# Editing a minibinder against the endoribonuclease YoeB

Target, bacterial YoeB: MYLVKFARQAAKDARRLKSAGLDKKAKVLVAVVSKDPFGYPPAFEPLVGSLQGMYSRRINRQHRFVYEVIEGELEEGGVAYEGIVRVLSMWTHYESF

Starting minibinder, 93 residues: SLEGFSDEDRTKGFDNFARFVLRFFQIKDENPNLSHEEQIEVLKSLRKEIAAKLSPDVRAVFLYFYNLLLSAHKAGEFKSDMDIADFVVMLPQ

A model of the two together, with the target as the first chain:
Amino acid sequence: MYLVKFARQAAKDARRLKSAGLDKKAKVLVAVVSKDPFGYPPAFEPLVGSLQGMYSRRINRQHRFVYEVIEGELEEGGVAYEGIVRVLSMWTHYESF
Amino acid sequence: SLEGFSDEDRTKGFDNFARFVLRFFQIKDENPNLSHEEQIEVLKSLRKEIAAKLSPDVRAVFLYFYNLLLSAHKAGEFKSDMDIADFVVMLPQ
Repeated sequence: MYLVKFARQAAKDARRLKSAGLDKKAKVLVAVVSKDPFGYPPAFEPLVGSLQGMYSRRINRQHRFVYEVIEGELEEGGVAYEGIVRVLSMWTHYESF
Repeated sequence: SLEGFSDEDRTKGFDNFARFVLRFFQIKDENPNLSHEEQIEVLKSLRKEIAAKLSPDVRAVFLYFYNLLLSAHKAGEFKSDMDIADFVVMLPQ
């Protein structure tokens, strides 16, 4: 089980997702990556280029759940974790036209 | 109960159930006027599609979660899609 933490940008993105009615989908994806960061389905993709070492899962056509995995056993609040999933962003606009 | 299944099969069953819920949300977003009974039929159709592709042990785990969700949905326990997402978070691990 992994401790999920949100970077500053992802916390801002969470508010945008709520306004768009997409926070339900993000919540399900958090449950998936907390149990196993590399569990599929749902599908995930390793990112490339400047984002290499990060992973992406779809929220919808436009938005992606982008995260990194920091392995290493830790304890928080009396619970043992295998590592940290750090959610980096959740609001990525596609302007492909 | 899930005590007779391996950790791998429990995880895969949960993952397929999460995909099932995400697809249900997509259908509801695309069809915002579905009645309660129509939503139950969507759940049953999605269950059939997903379960057909699973190995027997993974399928049994998936169906365990599916039946909990279906029962709660039929009982009117979900007031919004966020309640369904909360239900997924609260499932036994």

The site centred on a YoeB helix in which K24, K25, K27 and K35 surrounded the nonpolar V28, A31 and V32, with a loop carrying G39, Y40, P41 and P42 alongside. The binder's helix 1 lay across both elements, while its helix 4 met target D23, K24 and K27.

Nothing here was measured: the structures were predicted, and every effect on binding was judged from a model's assessment of the interface. Each variant was made by editing the template, meaning the best binder up to that point, and was compared with it.

## A18->Y + A85->E

Predicted affinity fell sharply with A18->Y + A85->E. In the template, A18 had grazed target V28 and V32, and A85 had sat against target K24 and K27. The variant could not be placed reliably on YoeB. Larger side chains may have crowded the interface, though neither edit could be blamed individually.

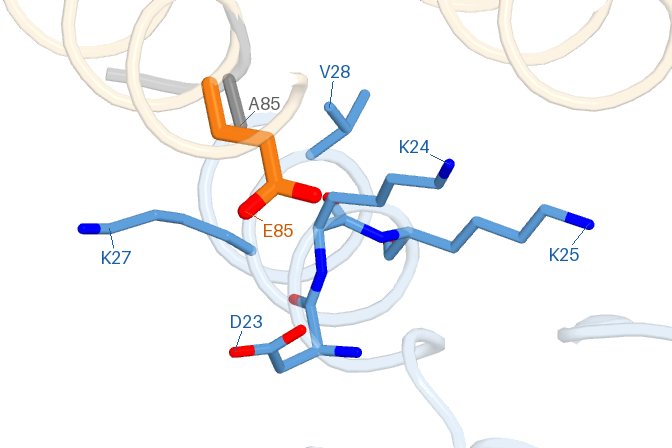
A85->E overlaid on the template's pose, with the old side chain gray, the new one orange, and target D23, K24, K25, K27 and V28 blue. Here and below, any dashes link polar atoms that lie close in one sampled model; a bond that most other predictions lack is treated as absent in the text.

## M82->K

The M82->K variant was predicted to bind far more weakly. This helix 4 methionine had rested on target D23, K24 and K27, and with lysine there no dependable binding mode emerged. Repulsion from the target lysines was a likely cause.

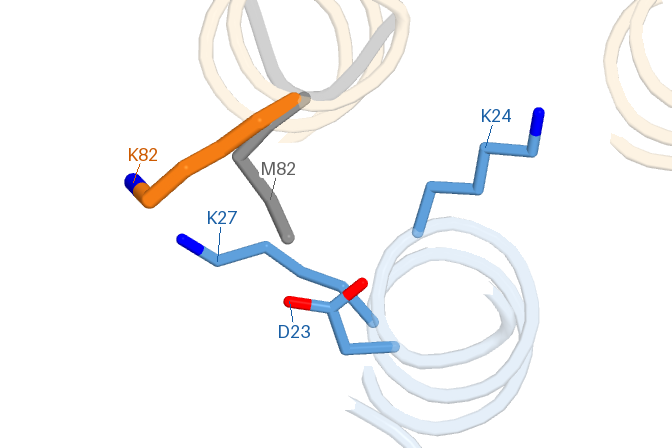
M82->K overlaid on the template's pose, beside target D23, K24 and K27.

## L22->E + F25->Q

Together, L22->E + F25->Q were predicted to impair binding. On helix 1, L22 had covered target K25, V28 and P42, and F25 had lain against target K24 and K25. Neither polar replacement held a consistent contact, and the binder shifted to another pose, plausibly because it had lost part of its hydrophobic face.

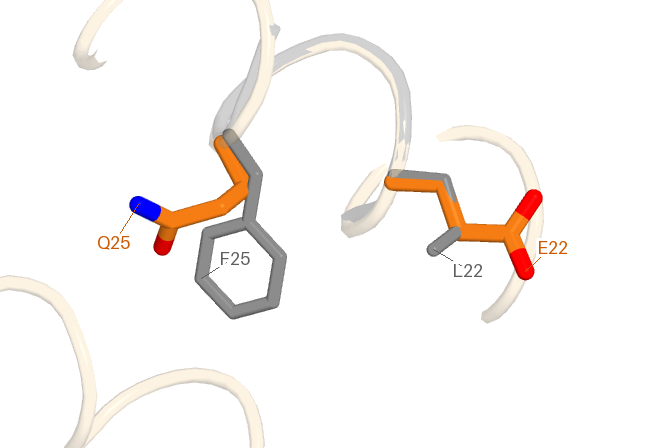
L22->E + F25->Q, with the template overlaid on the new pose and no target residue near enough to draw.

## Q26->G

Q26->G was predicted to diminish binding greatly. The glutamine had only brushed target K25, so its contacts did not explain why the variant lacked a credible pose. Glycine may have destabilized helix 1.

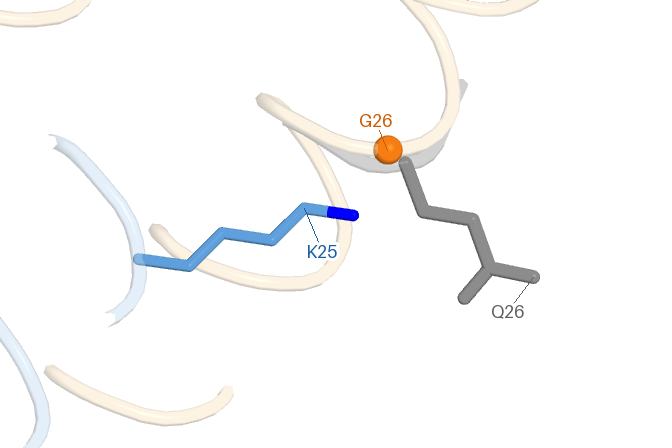
Q26->G superimposed on the template's pose, near target K25.

## D81->F

With D81->F, predicted affinity dropped steeply. The aspartate on helix 4 had leaned on target K24 and formed a salt bridge with it, whereas the variant's placement was uncertain. Phenylalanine removed the charge and added bulk, and either could have mattered.

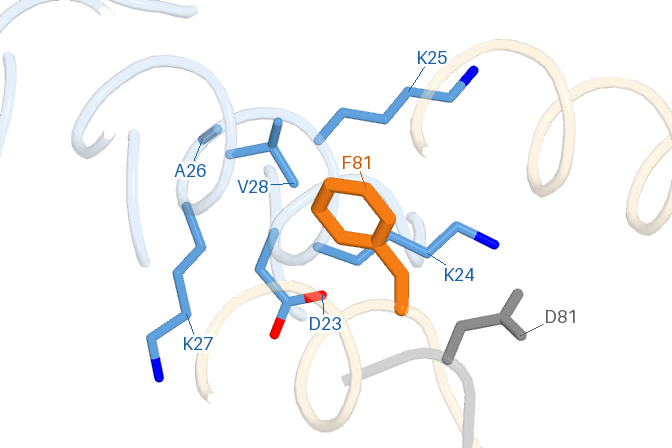
D81->F superimposed on the template's pose, with target residues D23 through V28.

## R19->Y

R19->Y was predicted to improve binding greatly, and this variant became the template. The arginine on helix 1 had touched target P41, while tyrosine lay against both P41 and P42. Aromatic rings stack well on proline, which probably suited this loop. Removing a positive charge near a lysine-rich surface may also have helped.

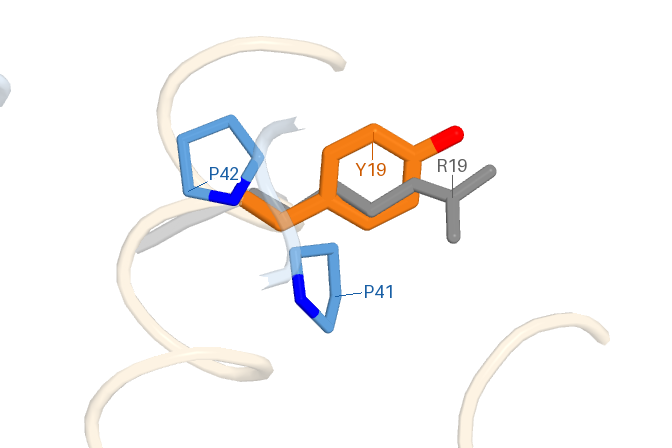
R19->Y beside target P41 and P42.

## D15->E + M82->I

The variant carrying D15->E + M82->I was predicted to bind more weakly. Glutamate stayed against target G39 and near the like-charged D36, but lost the aspartate's hydrogen bond to the backbone of target Y40. Isoleucine kept the methionine's partners, target D23, K24 and K27. The lost bond was one possible cause, although a branched side chain on helix 4 could also have cost something.

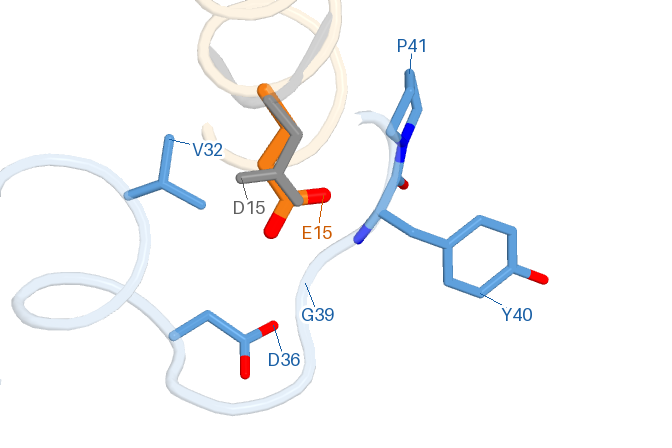
D15->E with target V32, D36, G39, Y40 and P41.

## D81->E + A85->Q

D81->E + A85->Q brought a large fall in predicted affinity. D81 had paired with target K24, and A85 had fitted against target K24 and K27, but the variant gave no trustworthy complex to compare. Since charge was preserved, the result suggested that this face of helix 4 had little room for longer side chains at one or both positions.

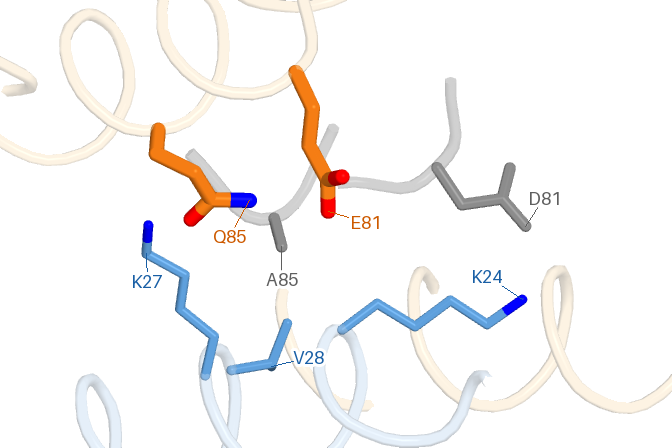
D81->E + A85->Q overlaid on the template's pose, with target K24, K27 and V28.

## D7->K + P92->G

Predicted affinity rose with D7->K + P92->G, and both edits were carried forward. Neither original residue had engaged YoeB consistently. Now the backbone of binder G92 hydrogen-bonded to target K35 and binder K7 just reached target E82, although binder F14 lost touch with target V32. Replacing proline may have freed the end of helix 4 to make that bond, but the edits were not tested separately.

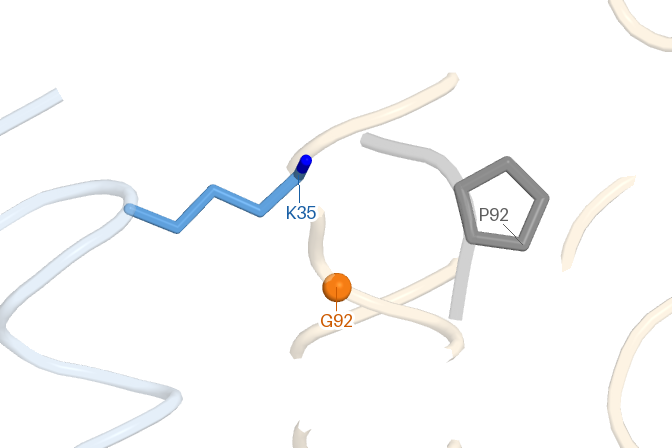
P92->G near target K35, with the previous template overlaid on the new pose.

## L22->E

On its own, L22->E was predicted to impair binding severely. Leucine had spanned target K25, V28 and P42, whereas glutamate retained only P42, and binder V88 also came away from target V28. Despite the lysines nearby, this spot appeared to need a nonpolar side chain, presumably because burying a carboxylate is costly.

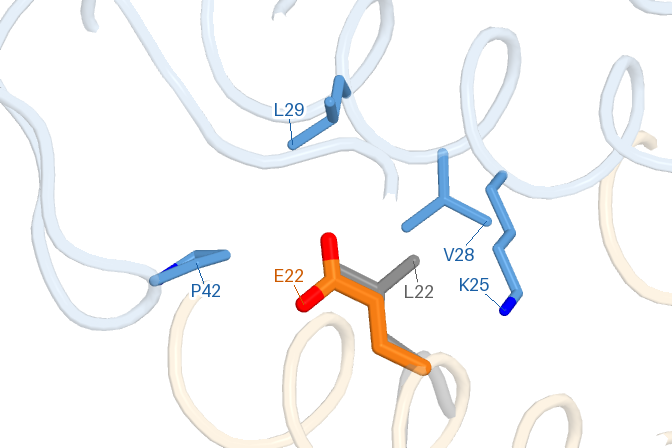
L22->E among target K25, V28, L29 and P42.

## D15->L + Q26->D

D15->L + Q26->D was predicted to boost binding, and the pair entered the template. Leucine removed a negative charge from beside target D36, kept the contact with G39 and added one with V32. Farther along helix 1, D26 formed salt bridges with target K25 and R58, where glutamine had merely skimmed K25. In effect, an acid had moved from an acidic neighbourhood to a basic one, and either edit could have contributed.

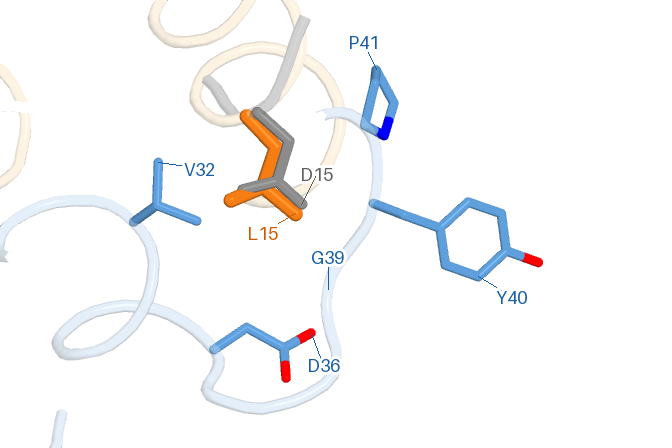
D15->L beside target V32, D36, G39, Y40 and P41.

## V89->W

V89->W left predicted affinity about the same, so valine stayed. On helix 4, tryptophan extended the contact from target K27 to V30, A31 and S34. Meanwhile binder L22 parted from target L29, and binder V88 from target V28. Gains at the edge may have been cancelled by looser packing in the middle.

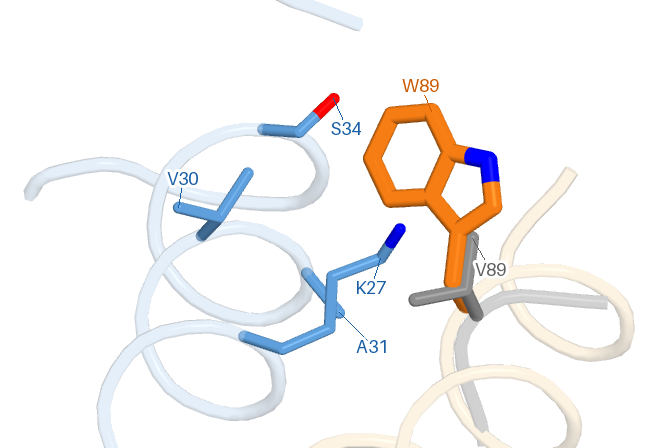
V89->W with target K27, V30, A31 and S34.

## M82->L + D86->N

Predicted binding hardly changed with M82->L + D86->N, and the template was retained. Leucine touched target K27 but no longer D23 or K24, while asparagine replaced the salt bridge to target K27 with a hydrogen bond. Neither methionine's reach nor the charge at position 86 seemed essential.

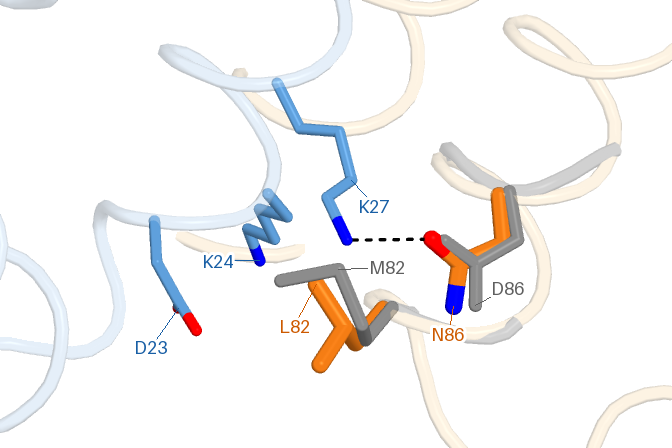
M82->L + D86->N beside target D23, K24 and K27.

## T11->D + M82->E

The T11->D + M82->E variant was predicted to bind about as well as the template and was not kept. T11 on helix 1 had lightly touched target K35 and D36. Aspartate settled against K35 in a salt bridge, and binder L15 also reached that lysine. Glutamate at 82, however, gave up the methionine's packing and sat near the negative charge of target D23. A gain and a loss may have offset each other.

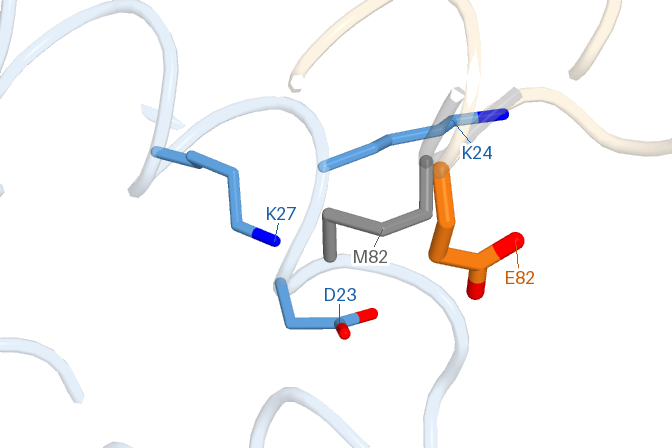
M82->E with target D23, K24 and K27.

## L15->Y + L22->F

L15->Y + L22->F was predicted to diminish binding. Tyrosine left target V32 and spread over K35, G39, Y40 and P41. Phenylalanine kept target K25, V28 and L29 but exchanged P42 for I59. Binder F25 gained a contact with target V28 as binder V88 lost its own. The rings reached new surface, but one or both probably fitted less well than leucine.

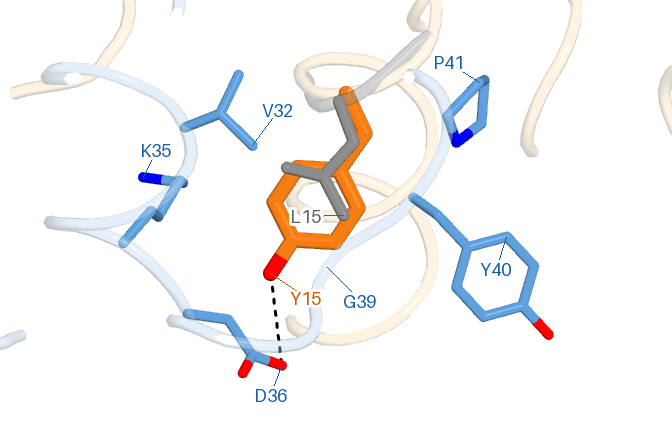
L15->Y among target V32, K35, D36, G39, Y40 and P41.

## L15->M

L15->M made no clear difference to predicted affinity, and leucine remained. Methionine preserved the contacts with target V32 and G39 and added K35 and D36. Either nonpolar side chain apparently served, with little benefit from the extra reach.

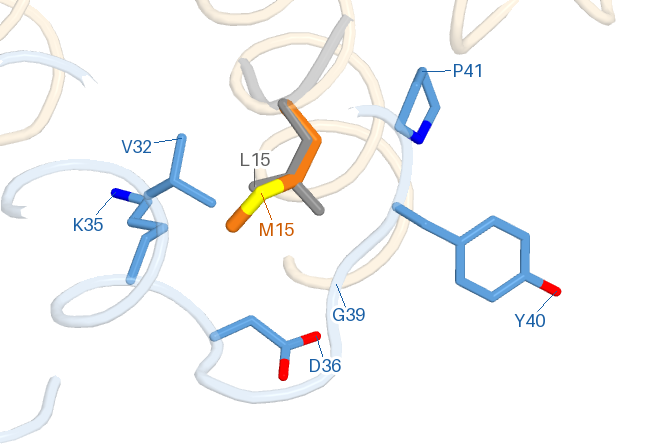
L15->M with target V32, K35, D36, G39, Y40 and P41.

## L15->V + L22->P

Much weaker binding was predicted for L15->V + L22->P. Valine held target G39 but fell short of V32, and proline kept only target V28. Farther along the helix, binder F25 and D29 lost their interactions with target K25, and binder D26 lost its salt bridge to target R58. That pattern suggested proline had distorted helix 1, although valine's share could not be separated.

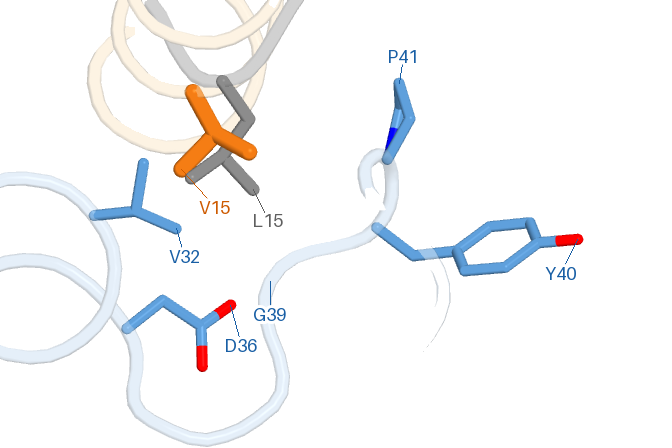
L15->V near target V32, D36, G39, Y40 and P41.

## K12->V

With K12->V, predicted affinity was essentially unchanged, and the edit was not adopted. The lysine on helix 1 had hydrogen-bonded to the backbone of target Y40, while valine made no lasting contact. That bond seemed to contribute little.

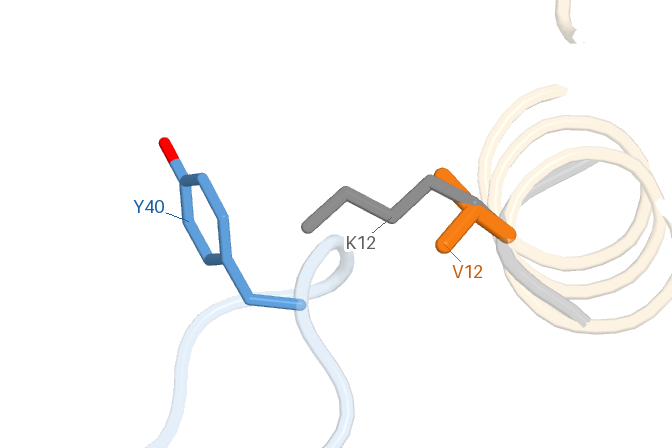
K12->V beside target Y40.

## The best design

The best sequence overall: SLEGFSKEDRTKGFLNFAYFVLRFFDIKDENPNLSHEEQIEVLKSLRKEIAAKLSPDVRAVFLYFYNLLLSAHKAGEFKSDMDIADFVVMLGQ

It carried D7->K + D15->L + R19->Y + Q26->D + P92->G and was predicted to bind far more tightly than the starting design, with a confidently modelled interface.

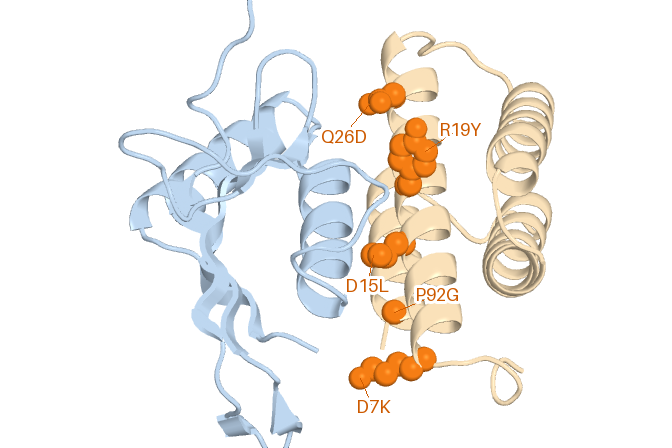
The whole final complex, with YoeB pale blue, the binder pale orange and the side chains that differ from the start as orange spheres.

## What YoeB wants from a binder

The predictions favored a nonpolar strip on binder helix 1. The clearest evidence was for tyrosine at 19, against target P41 and P42, and leucine at 22, over target K25, V28, L29 and P42. Leucine or methionine at 15 covered target V32 and G39, and binder F14 and F25 extended the strip.

Around it, they favored acids facing basic residues: binder D26 with target K25 and R58, binder D29 with target K24 and K25, and binder D81 with target K24, though D29 was never varied. Paired edits also supported keeping alanine at binder positions 18 and 85, and combining lysine at 7 with glycine at 92, whose backbone met target K35.

The predictions argued against glutamate at binder position 22, lysine at 82, phenylalanine at 81, and glycine or probably proline within the contacting stretch of helix 1. Larger side chains that simply touched more of YoeB did not reliably raise predicted affinity.